# Designing an antibody against a glutaredoxin-like domain

The target is a glutaredoxin-like domain from Actinopolyspora. Its binding site spans helix, strand and loop, mixing hydrophobic side chains with many acidic ones.

Target sequence: MSETATHEVTLLVRRDCPACDTAAAEIDGVCSEMGVSWSTSDVDADAELRAEYGDRVPVILVDGVEHGFWKVEPQRLRAALAR

Starting antibody Fv: VH: QVQLVQSGAEVKKPGSSVKVSCKASGGIFKLSIISWVRQAPGQGLEWMGWIIVILGIANYAQKFQGRVIITADESSNTAYMELNSLKSEDTAVYYCAKSPPPFADPDGRIANLRFSIWGQGTMVTVSS VL: DIVLTQTPLSLPVSLGDQASISCRSSQSLLDSRGNSALHWYLQKPGQSPKLLIYKGSKRKSGVPDRFSGSGSGTDFTLKISRVEAEDLGVYFCSQGLDIDSITFGAGTKLELK

Predicted complex (target, then binder):
Amino acid sequence: MSETATHEVTLLVRRDCPACDTAAAEIDGVCSEMGVSWSTSDVDADAELRAEYGDRVPVILVDGVEHGFWKVEPQRLRAALAR
Amino acid sequence: QVQLVQSGAEVKKPGSSVKVSCKASGGIFKLSIISWVRQAPGQGLEWMGWIIVILGIANYAQKFQGRVIITADESSNTAYMELNSLKSEDTAVYYCAKSPPPFADPDGRIANLRFSIWGQGTMVTVSS
Amino acid sequence: DIVLTQTPLSLPVSLGDQASISCRSSQSLLDSRGNSALHWYLQKPGQSPKLLIYKGSKRKSGVPDRFSGSGSGTDFTLKISRVEAEDLGVYFCSQGLDIDSITFGAGTKLELK
Repeated sequence: MSETATHEVTLLVRRDCPACDTAAAEIDGVCSEMGVSWSTSDVDADAELRAEYGDRVPVILVDGVEHGFWKVEPQRLRAALAR
Repeated sequence: QVQLVQSGAEVKKPGSSVKVSCKASGGIFKLSIISWVRQAPGQGLEWMGWIIVILGIANYAQKFQGRVIITADESSNTAYMELNSLKSEDTAVYYCAKSPPPFADPDGRIANLRFSIWGQGTMVTVSS
Repeated sequence: DIVLTQTPLSLPVSLGDQASISCRSSQSLLDSRGNSALHWYLQKPGQSPKLLIYKGSKRKSGVPDRFSGSGSGTDFTLKISRVEAEDLGVYFCSQGLDIDSITFGAGTKLELK
């Protein structure tokens, strides 16, 4: 990661969510390639997250900010993490 | 339910500092933006700054730049606001407030912040 | 800084009245997704502010439907269709578009005649 600050990726997920599993695998691929930390958070563990994002899981956050939802866009994610 | 509980009231002398805590319970603290907003007696609301908890990066209102320090401790789910060089006009109720994760505009900057959950407030009195 | 001008500053009402509070911004508050970065808060006597309406017109969960927000760009209105005693307090608008200088209106005190 040239000149980049450390980035963190969070995937907002829900229990029993196949689309979340698919997104997690794609996130793991990109983040492993780029040496970026990532984790999941249960959208239902926070009432405000559930209200804001519960209809749109999985949600991709980069540095605590919404980057995308439903599907990972690997090239766009790589571009965000390279900055 | 997410709740923000702040430390108790403080009486301070001019020239001193105060550090107010804001503990989150419920929810996922690390995914928050925490702001500090103050209200002098009988006055309106004045934004002081925010912190993106997961990054530990704060941004300050120009008026307070150099006097305020906003921090967060993920392990204790607590945000802090320290205001230095206190003056009598700093007498106010200090609130912490939480924003959910915002989106970024095309330039990569956060946009459209709102304060969805507020602490109970901490009265800081600076006697002259 | 983006200046928010609320009118009126004091709004005396009888219970059951309709109330209307204006917030005018010195600049457009439209964000890049087409939403308004204009939010309304109620501060009841002795309490902290509470979010009522966000993005110009969306009610926060638990807010009664007698509250409505409208407007876009620079002119925004908060309406209460039938004022109840629990609605009394100070209403603030706020802009969250300029995140380097978040600002509030001066407040509108909704009080009994």

Numbering is sequential along each chain. All structures here are computer predictions, and the outcomes are calculated from their interfaces rather than measured.

Initially, heavy-chain Leu31 and Pro101 cover a patch formed by target Thr10, Leu49, Tyr53 and Leu61. Nearby, antibody lysines and arginines pair with target Glu48, Glu52 and Glu66.

1. What happens if heavy-chain Gly27 goes to Ser and Ala104 to Pro? The model rates this candidate less likely to bind than the starting design. Ser27 only grazes the target, as glycine did, while Pro104 settles against target Val65 and heavy-chain Lys30 gains a hydrogen bond to target Ser39. These gains do not explain the decline, though both substitutions restrict the backbone.

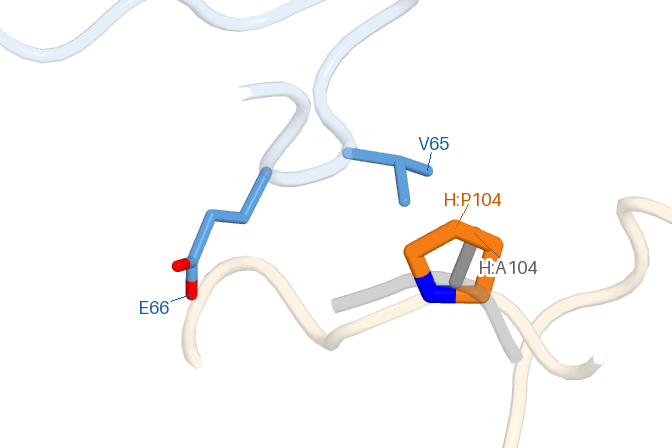
Heavy-chain Ala104 to Pro, with the old side chain in gray, the new in orange, and target Val65 and Glu66 in blue. The close-ups each come from a single predicted structure, whose polar contacts are dashed; a bond that most other predictions lack is treated as absent in the text.

2. What about heavy-chain Ile54 to Gln with Pro100 to Asp? Predicted binding becomes far less likely, and the antibody cannot be placed reliably. Ile54 lay against target Glu8 and Asp63, and Pro100 against target Glu48. An aspartate beside that glutamate could be repelled, but either substitution may be responsible.

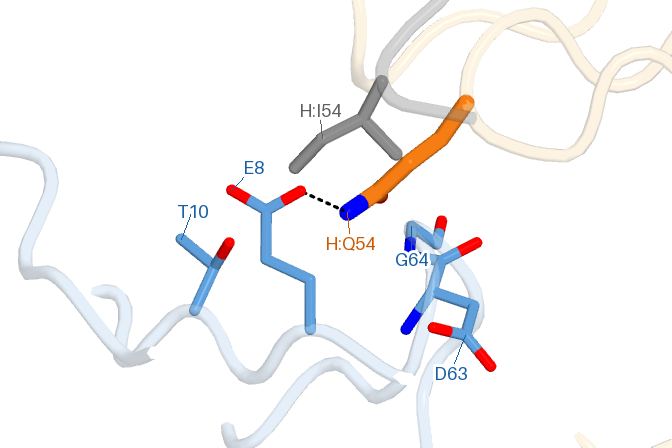
Heavy-chain Ile54 to Gln, with target Glu8 and Asp63.

3. How does heavy-chain Ile28 to Thr fare? By the model, binding is about as likely as before, so the current lead stays. Isoleucine's packing against target Asp46 disappears, but the backbone hydrogen bond to it survives. Heavy-chain Lys30 gains a salt bridge to target Glu8, perhaps offsetting the loss.

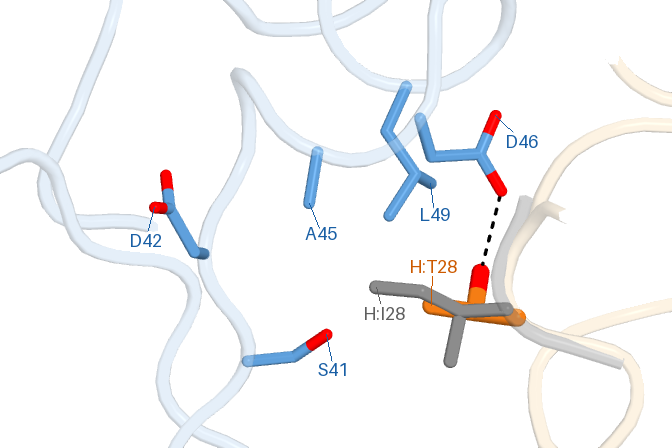
Heavy-chain Ile28 to Thr, near target Asp46 and Leu49.

4. Suppose heavy-chain Gly27 goes to Glu and Pro100 to His? This candidate is much less likely to bind, according to the model, which finds no dependable arrangement. Glu27 would add negative charge near target Asp46, and His100 removes the rigid ring that met target Glu48. Either could be costly.

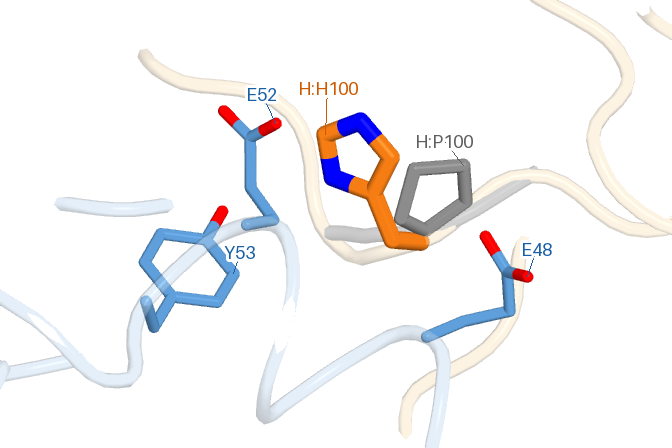
Heavy-chain Pro100 to His, with target Glu48, Glu52 and Tyr53.

5. And heavy-chain Ile28 to Ser? The computed likelihood of binding hardly moves, and the substitution is not kept. As with threonine, packing against target Asp46 goes, the backbone bond stays, and heavy-chain Lys30 reaches target Glu8. A large side chain seems dispensable here.

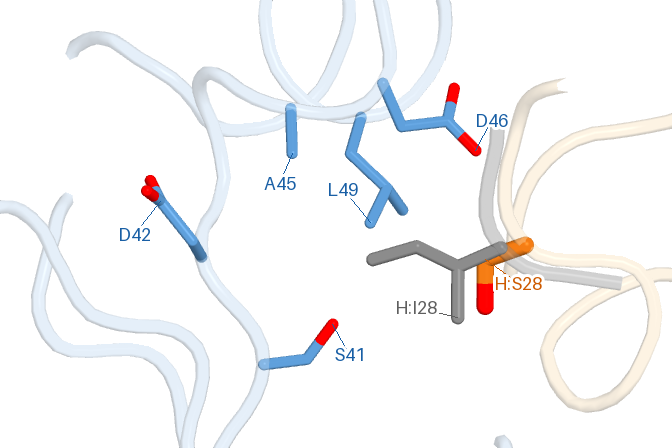
Heavy-chain Ile28 to Ser, near target Asp46 and Leu49.

6. What if heavy-chain Ile28 to Thr comes with Ile52 to Leu? The pair is more likely to bind, by the model, and becomes the current lead. Thr28 loses its packing and backbone bond with target Asp46, while Leu52 brushes target Val65 as well as Asp63. Heavy-chain Lys30 again pairs with target Glu8. Since Thr28 alone changed little, Leu52 appears to matter, alone or in combination, although its faint contacts do not show why.

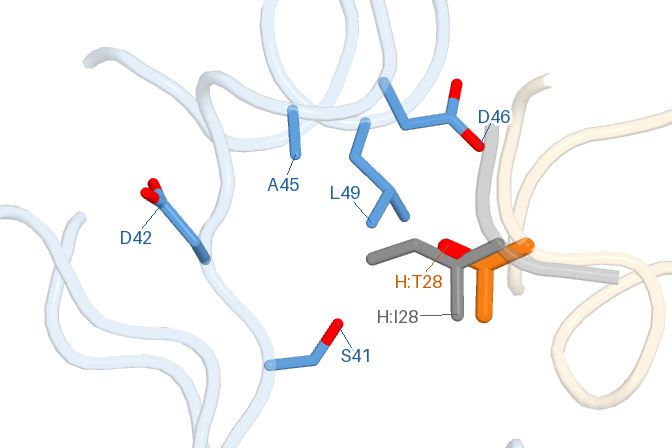
Heavy-chain Ile28 to Thr, with target Ser41, Asp46 and Leu49.

7. What does heavy-chain Pro101 to Val do? It makes binding less likely in the model. Valine keeps the backbone hydrogen bond to target Tyr53 and still rests against Tyr53 and Leu61, but loses target Leu49. Proline's ring probably fills this hydrophobic patch better while holding the loop in shape.

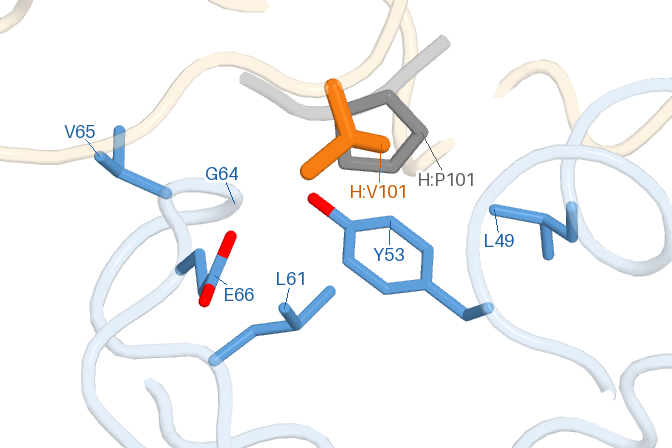
Heavy-chain Pro101 to Val, with target Leu49, Tyr53 and Leu61.

8. How about heavy-chain Leu55 to Phe with Pro102 to Ile? The predicted chance of binding falls steeply, with no trustworthy complex to inspect. Leu55 lay against target Asp63, and Pro102 made backbone hydrogen bonds to target Tyr53 and Glu66. Replacing proline may disturb that geometry, though phenylalanine could also contribute.

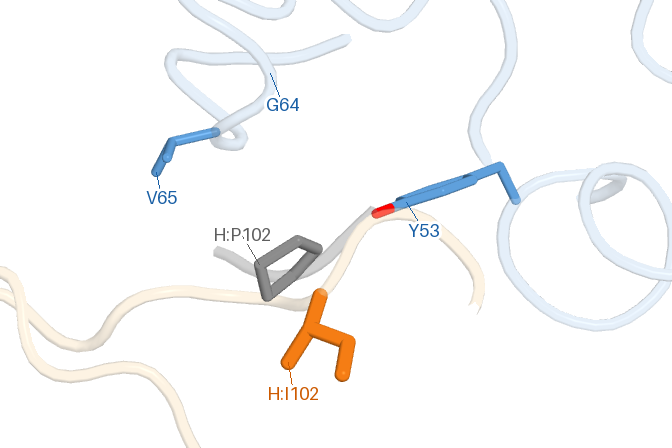
Heavy-chain Pro102 to Ile, with target Tyr53, Gly64 and Val65.

9. What follows from heavy-chain Ile54 to Asn and Ser99 to Thr? The model makes this candidate far less likely to bind. Asn54 trades packing against target Glu8 for a hydrogen bond and lies against target Asp63 and Gly64. Neither residue at heavy-chain position 99 holds a lasting contact. The contacts leave the drop unexplained; burying a polar amide or crowding the loop are both possibilities.

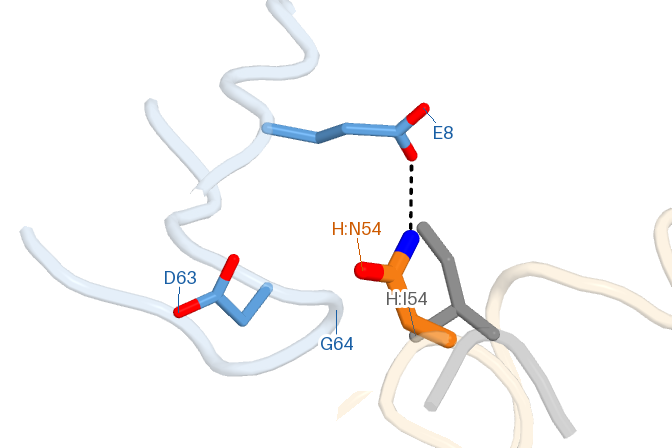
Heavy-chain Ile54 to Asn, with target Glu8, Asp63 and Gly64.

10. Where do heavy-chain Leu31 to Phe and Phe103 to Trp take us? To a candidate the model finds much less likely to bind and cannot position with confidence. Leu31 fitted against target Thr10 and Leu61, and Phe103 against target Glu66. Both replacements are larger, so one or both may lack room.

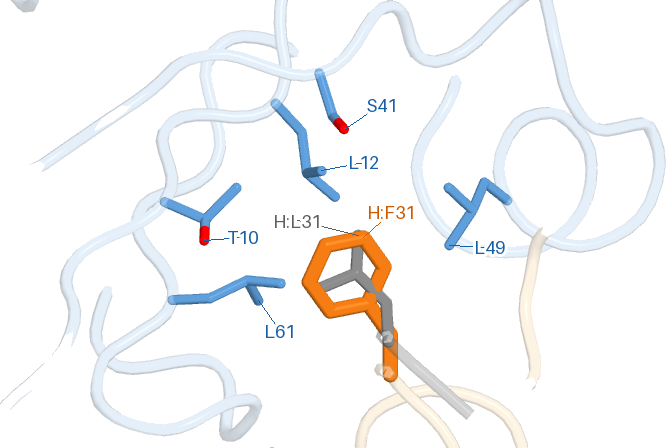
Heavy-chain Leu31 to Phe, with target Thr10, Leu49 and Leu61.

11. What of heavy-chain Leu52 to Tyr with Lys98 to Thr? Binding is predicted to be far less likely. Tyr52 presses against target Gly64 and Val65 and hydrogen-bonds to their backbone, while heavy-chain Ile54 exchanges target Glu8 for Gly64. Thr98 forfeits the salt bridge that lysine makes with target Asp46 in the current lead. Losing that charge pair may outweigh the new contacts.

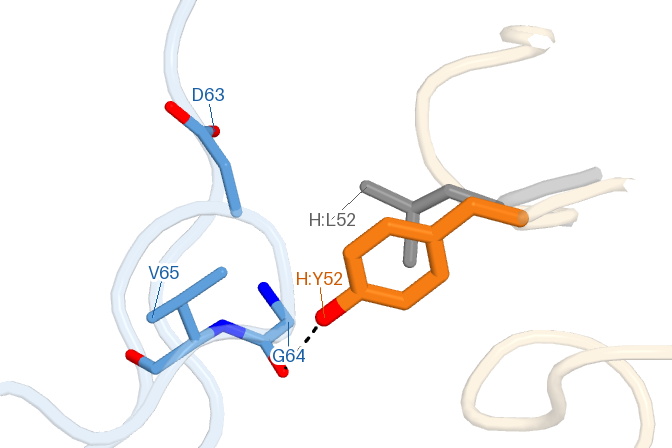
Heavy-chain Leu52 to Tyr, with target Asp63, Gly64 and Val65.

12. What happens with heavy-chain Leu55 to Arg? By the model, the antibody is more likely to bind, and this becomes the current lead. Arginine preserves the packing against target Asp63 and adds a salt bridge to it. Its long stem apparently stands in for leucine while its positive tip complements the acid.

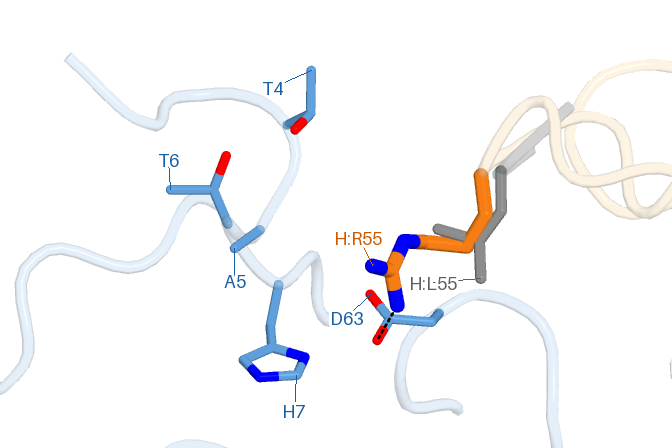
Heavy-chain Leu55 to Arg, with target His7 and Asp63.

13. Suppose heavy-chain Ser99 goes to Leu and light-chain Tyr54 to Val? Modelled binding becomes much less likely. Leu99 only skims target Glu48, as serine did, and Val54 loses tyrosine's light contact with target Ala51. Heavy-chain Ser116 also stops packing against target Glu48, suggesting that this part of the interface loosens.

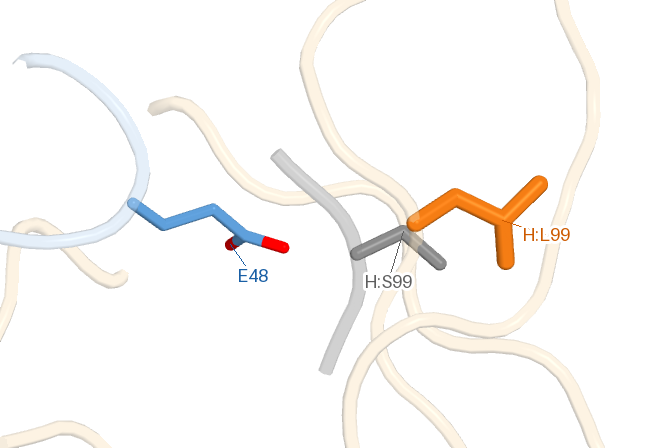
Heavy-chain Ser99 to Leu, beside target Glu48.

14. How do heavy-chain Ser116 to Pro and Ile117 to Phe fare? They leave the antibody far less likely to bind, by the model. Both positions lie against target Glu48 before and after, so the contacts offer no explanation. A constrained backbone or a bulky ring might distort the base of the loop.

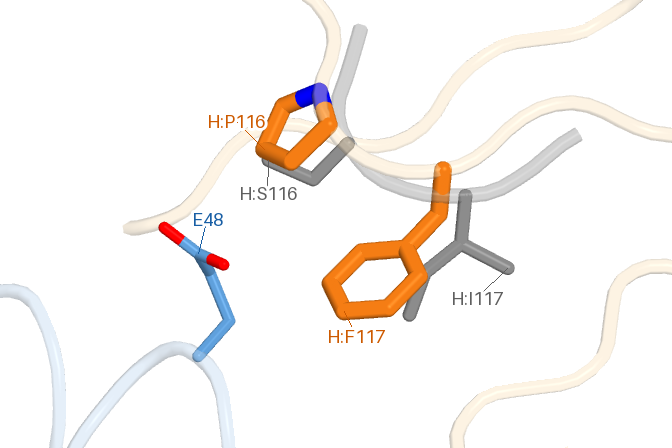
Heavy-chain Ser116 to Pro and Ile117 to Phe, beside target Glu48.

15. And heavy-chain Arg55 to Tyr? The model judges binding much less likely. Tyrosine still rests against target Asp63 but cannot form the salt bridge. Leucine, arginine and tyrosine all pack here, so charge is the likeliest source of arginine's advantage.

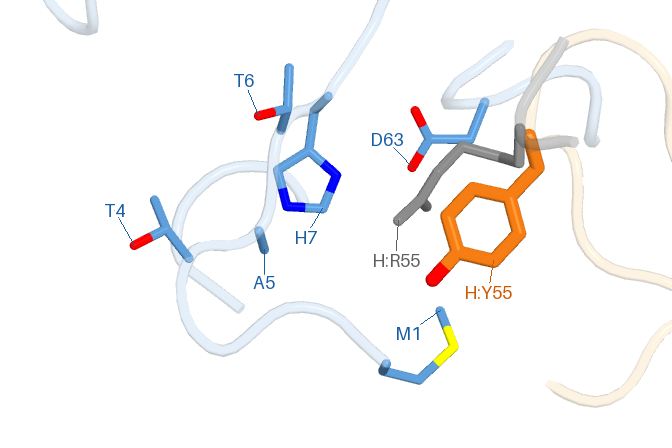
Heavy-chain Arg55 to Tyr, with target His7 and Asp63.

16. What comes of heavy-chain Leu31 to Ile with light-chain Tyr54 to Trp? This candidate is predicted to be more likely to bind and becomes the current lead. Ile31 keeps target Thr10 and Leu61 and also reaches Leu49. Trp54 sits against target Ala51, which tyrosine only grazed. Both plausibly improve hydrophobic fit, but their contributions cannot be separated.

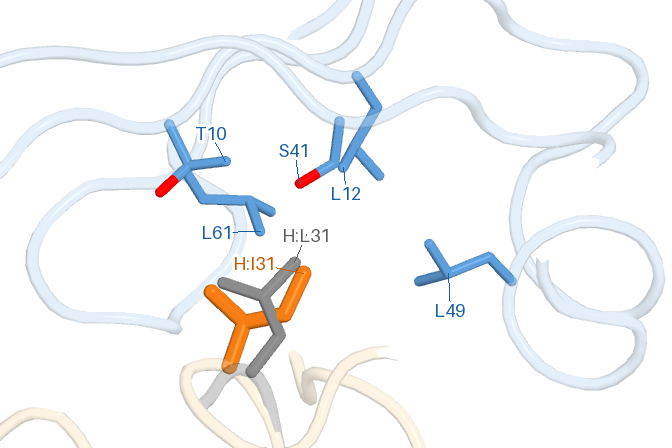
Heavy-chain Leu31 to Ile, with target Thr10, Leu49 and Leu61.

17. What does heavy-chain Phe103 to Tyr change? The candidate is about equally likely to bind in the model, so the current lead stands. Tyrosine retains the packing against target Glu66 and extends to Glu52, an extra contact that seems to bring no net benefit.

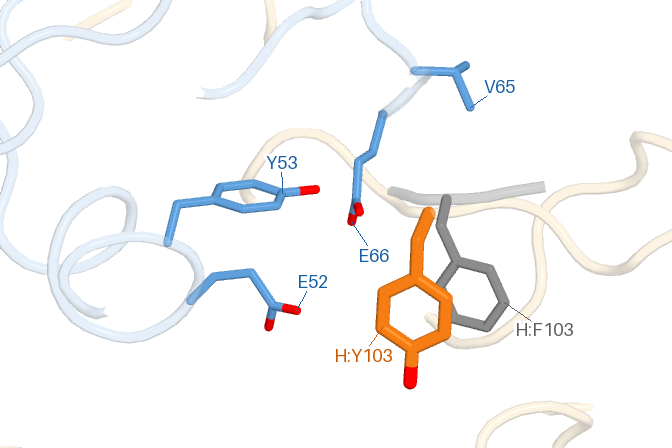
Heavy-chain Phe103 to Tyr, with target Glu52 and Glu66.

The best design overall is candidate 16, which the model finds far more likely to bind than the start. It carries heavy-chain Ile28 to Thr, Leu31 to Ile, Ile52 to Leu and Leu55 to Arg, plus light-chain Tyr54 to Trp. Its interface is predicted with confidence, and there heavy-chain Thr28 hydrogen-bonds to target Asp46 through both backbone and side chain.

Final sequence: VH: QVQLVQSGAEVKKPGSSVKVSCKASGGTFKISIISWVRQAPGQGLEWMGWILVIRGIANYAQKFQGRVIITADESSNTAYMELNSLKSEDTAVYYCAKSPPPFADPDGRIANLRFSIWGQGTMVTVSS VL: DIVLTQTPLSLPVSLGDQASISCRSSQSLLDSRGNSALHWYLQKPGQSPKLLIWKGSKRKSGVPDRFSGSGSGTDFTLKISRVEAEDLGVYFCSQGLDIDSITFGAGTKLELK

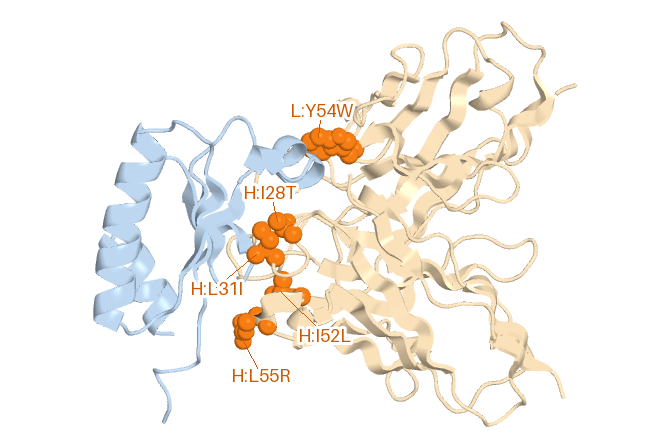
The whole final complex, with the target in pale blue, the antibody in pale orange, and side chains that differ from the start as orange spheres.

So what does this target want from a binder? The predictions favor a close hydrophobic fit, with heavy-chain Ile31 and Pro101 over target Leu49 and Leu61, and light-chain Trp54 against target Ala51. Around these, they favor positive side chains facing the acids, most clearly heavy-chain Arg55 at target Asp63. Heavy-chain Lys30, Lys98 and Arg114 likewise meet target Glu8, Asp46 and Glu52, respectively.

Elsewhere on the heavy chain, the predictions favor leucine at 52 alongside Thr28, accept small polar residues at 28, and allow phenylalanine or tyrosine at 103. They argue against giving up Pro101 or the charge at 55. More tentatively, because these substitutions came in pairs, they discourage replacing heavy-chain Gly27, Lys98, Pro100 or Pro102, making Ile54 polar, or adding bulk at 31, 99 or 117.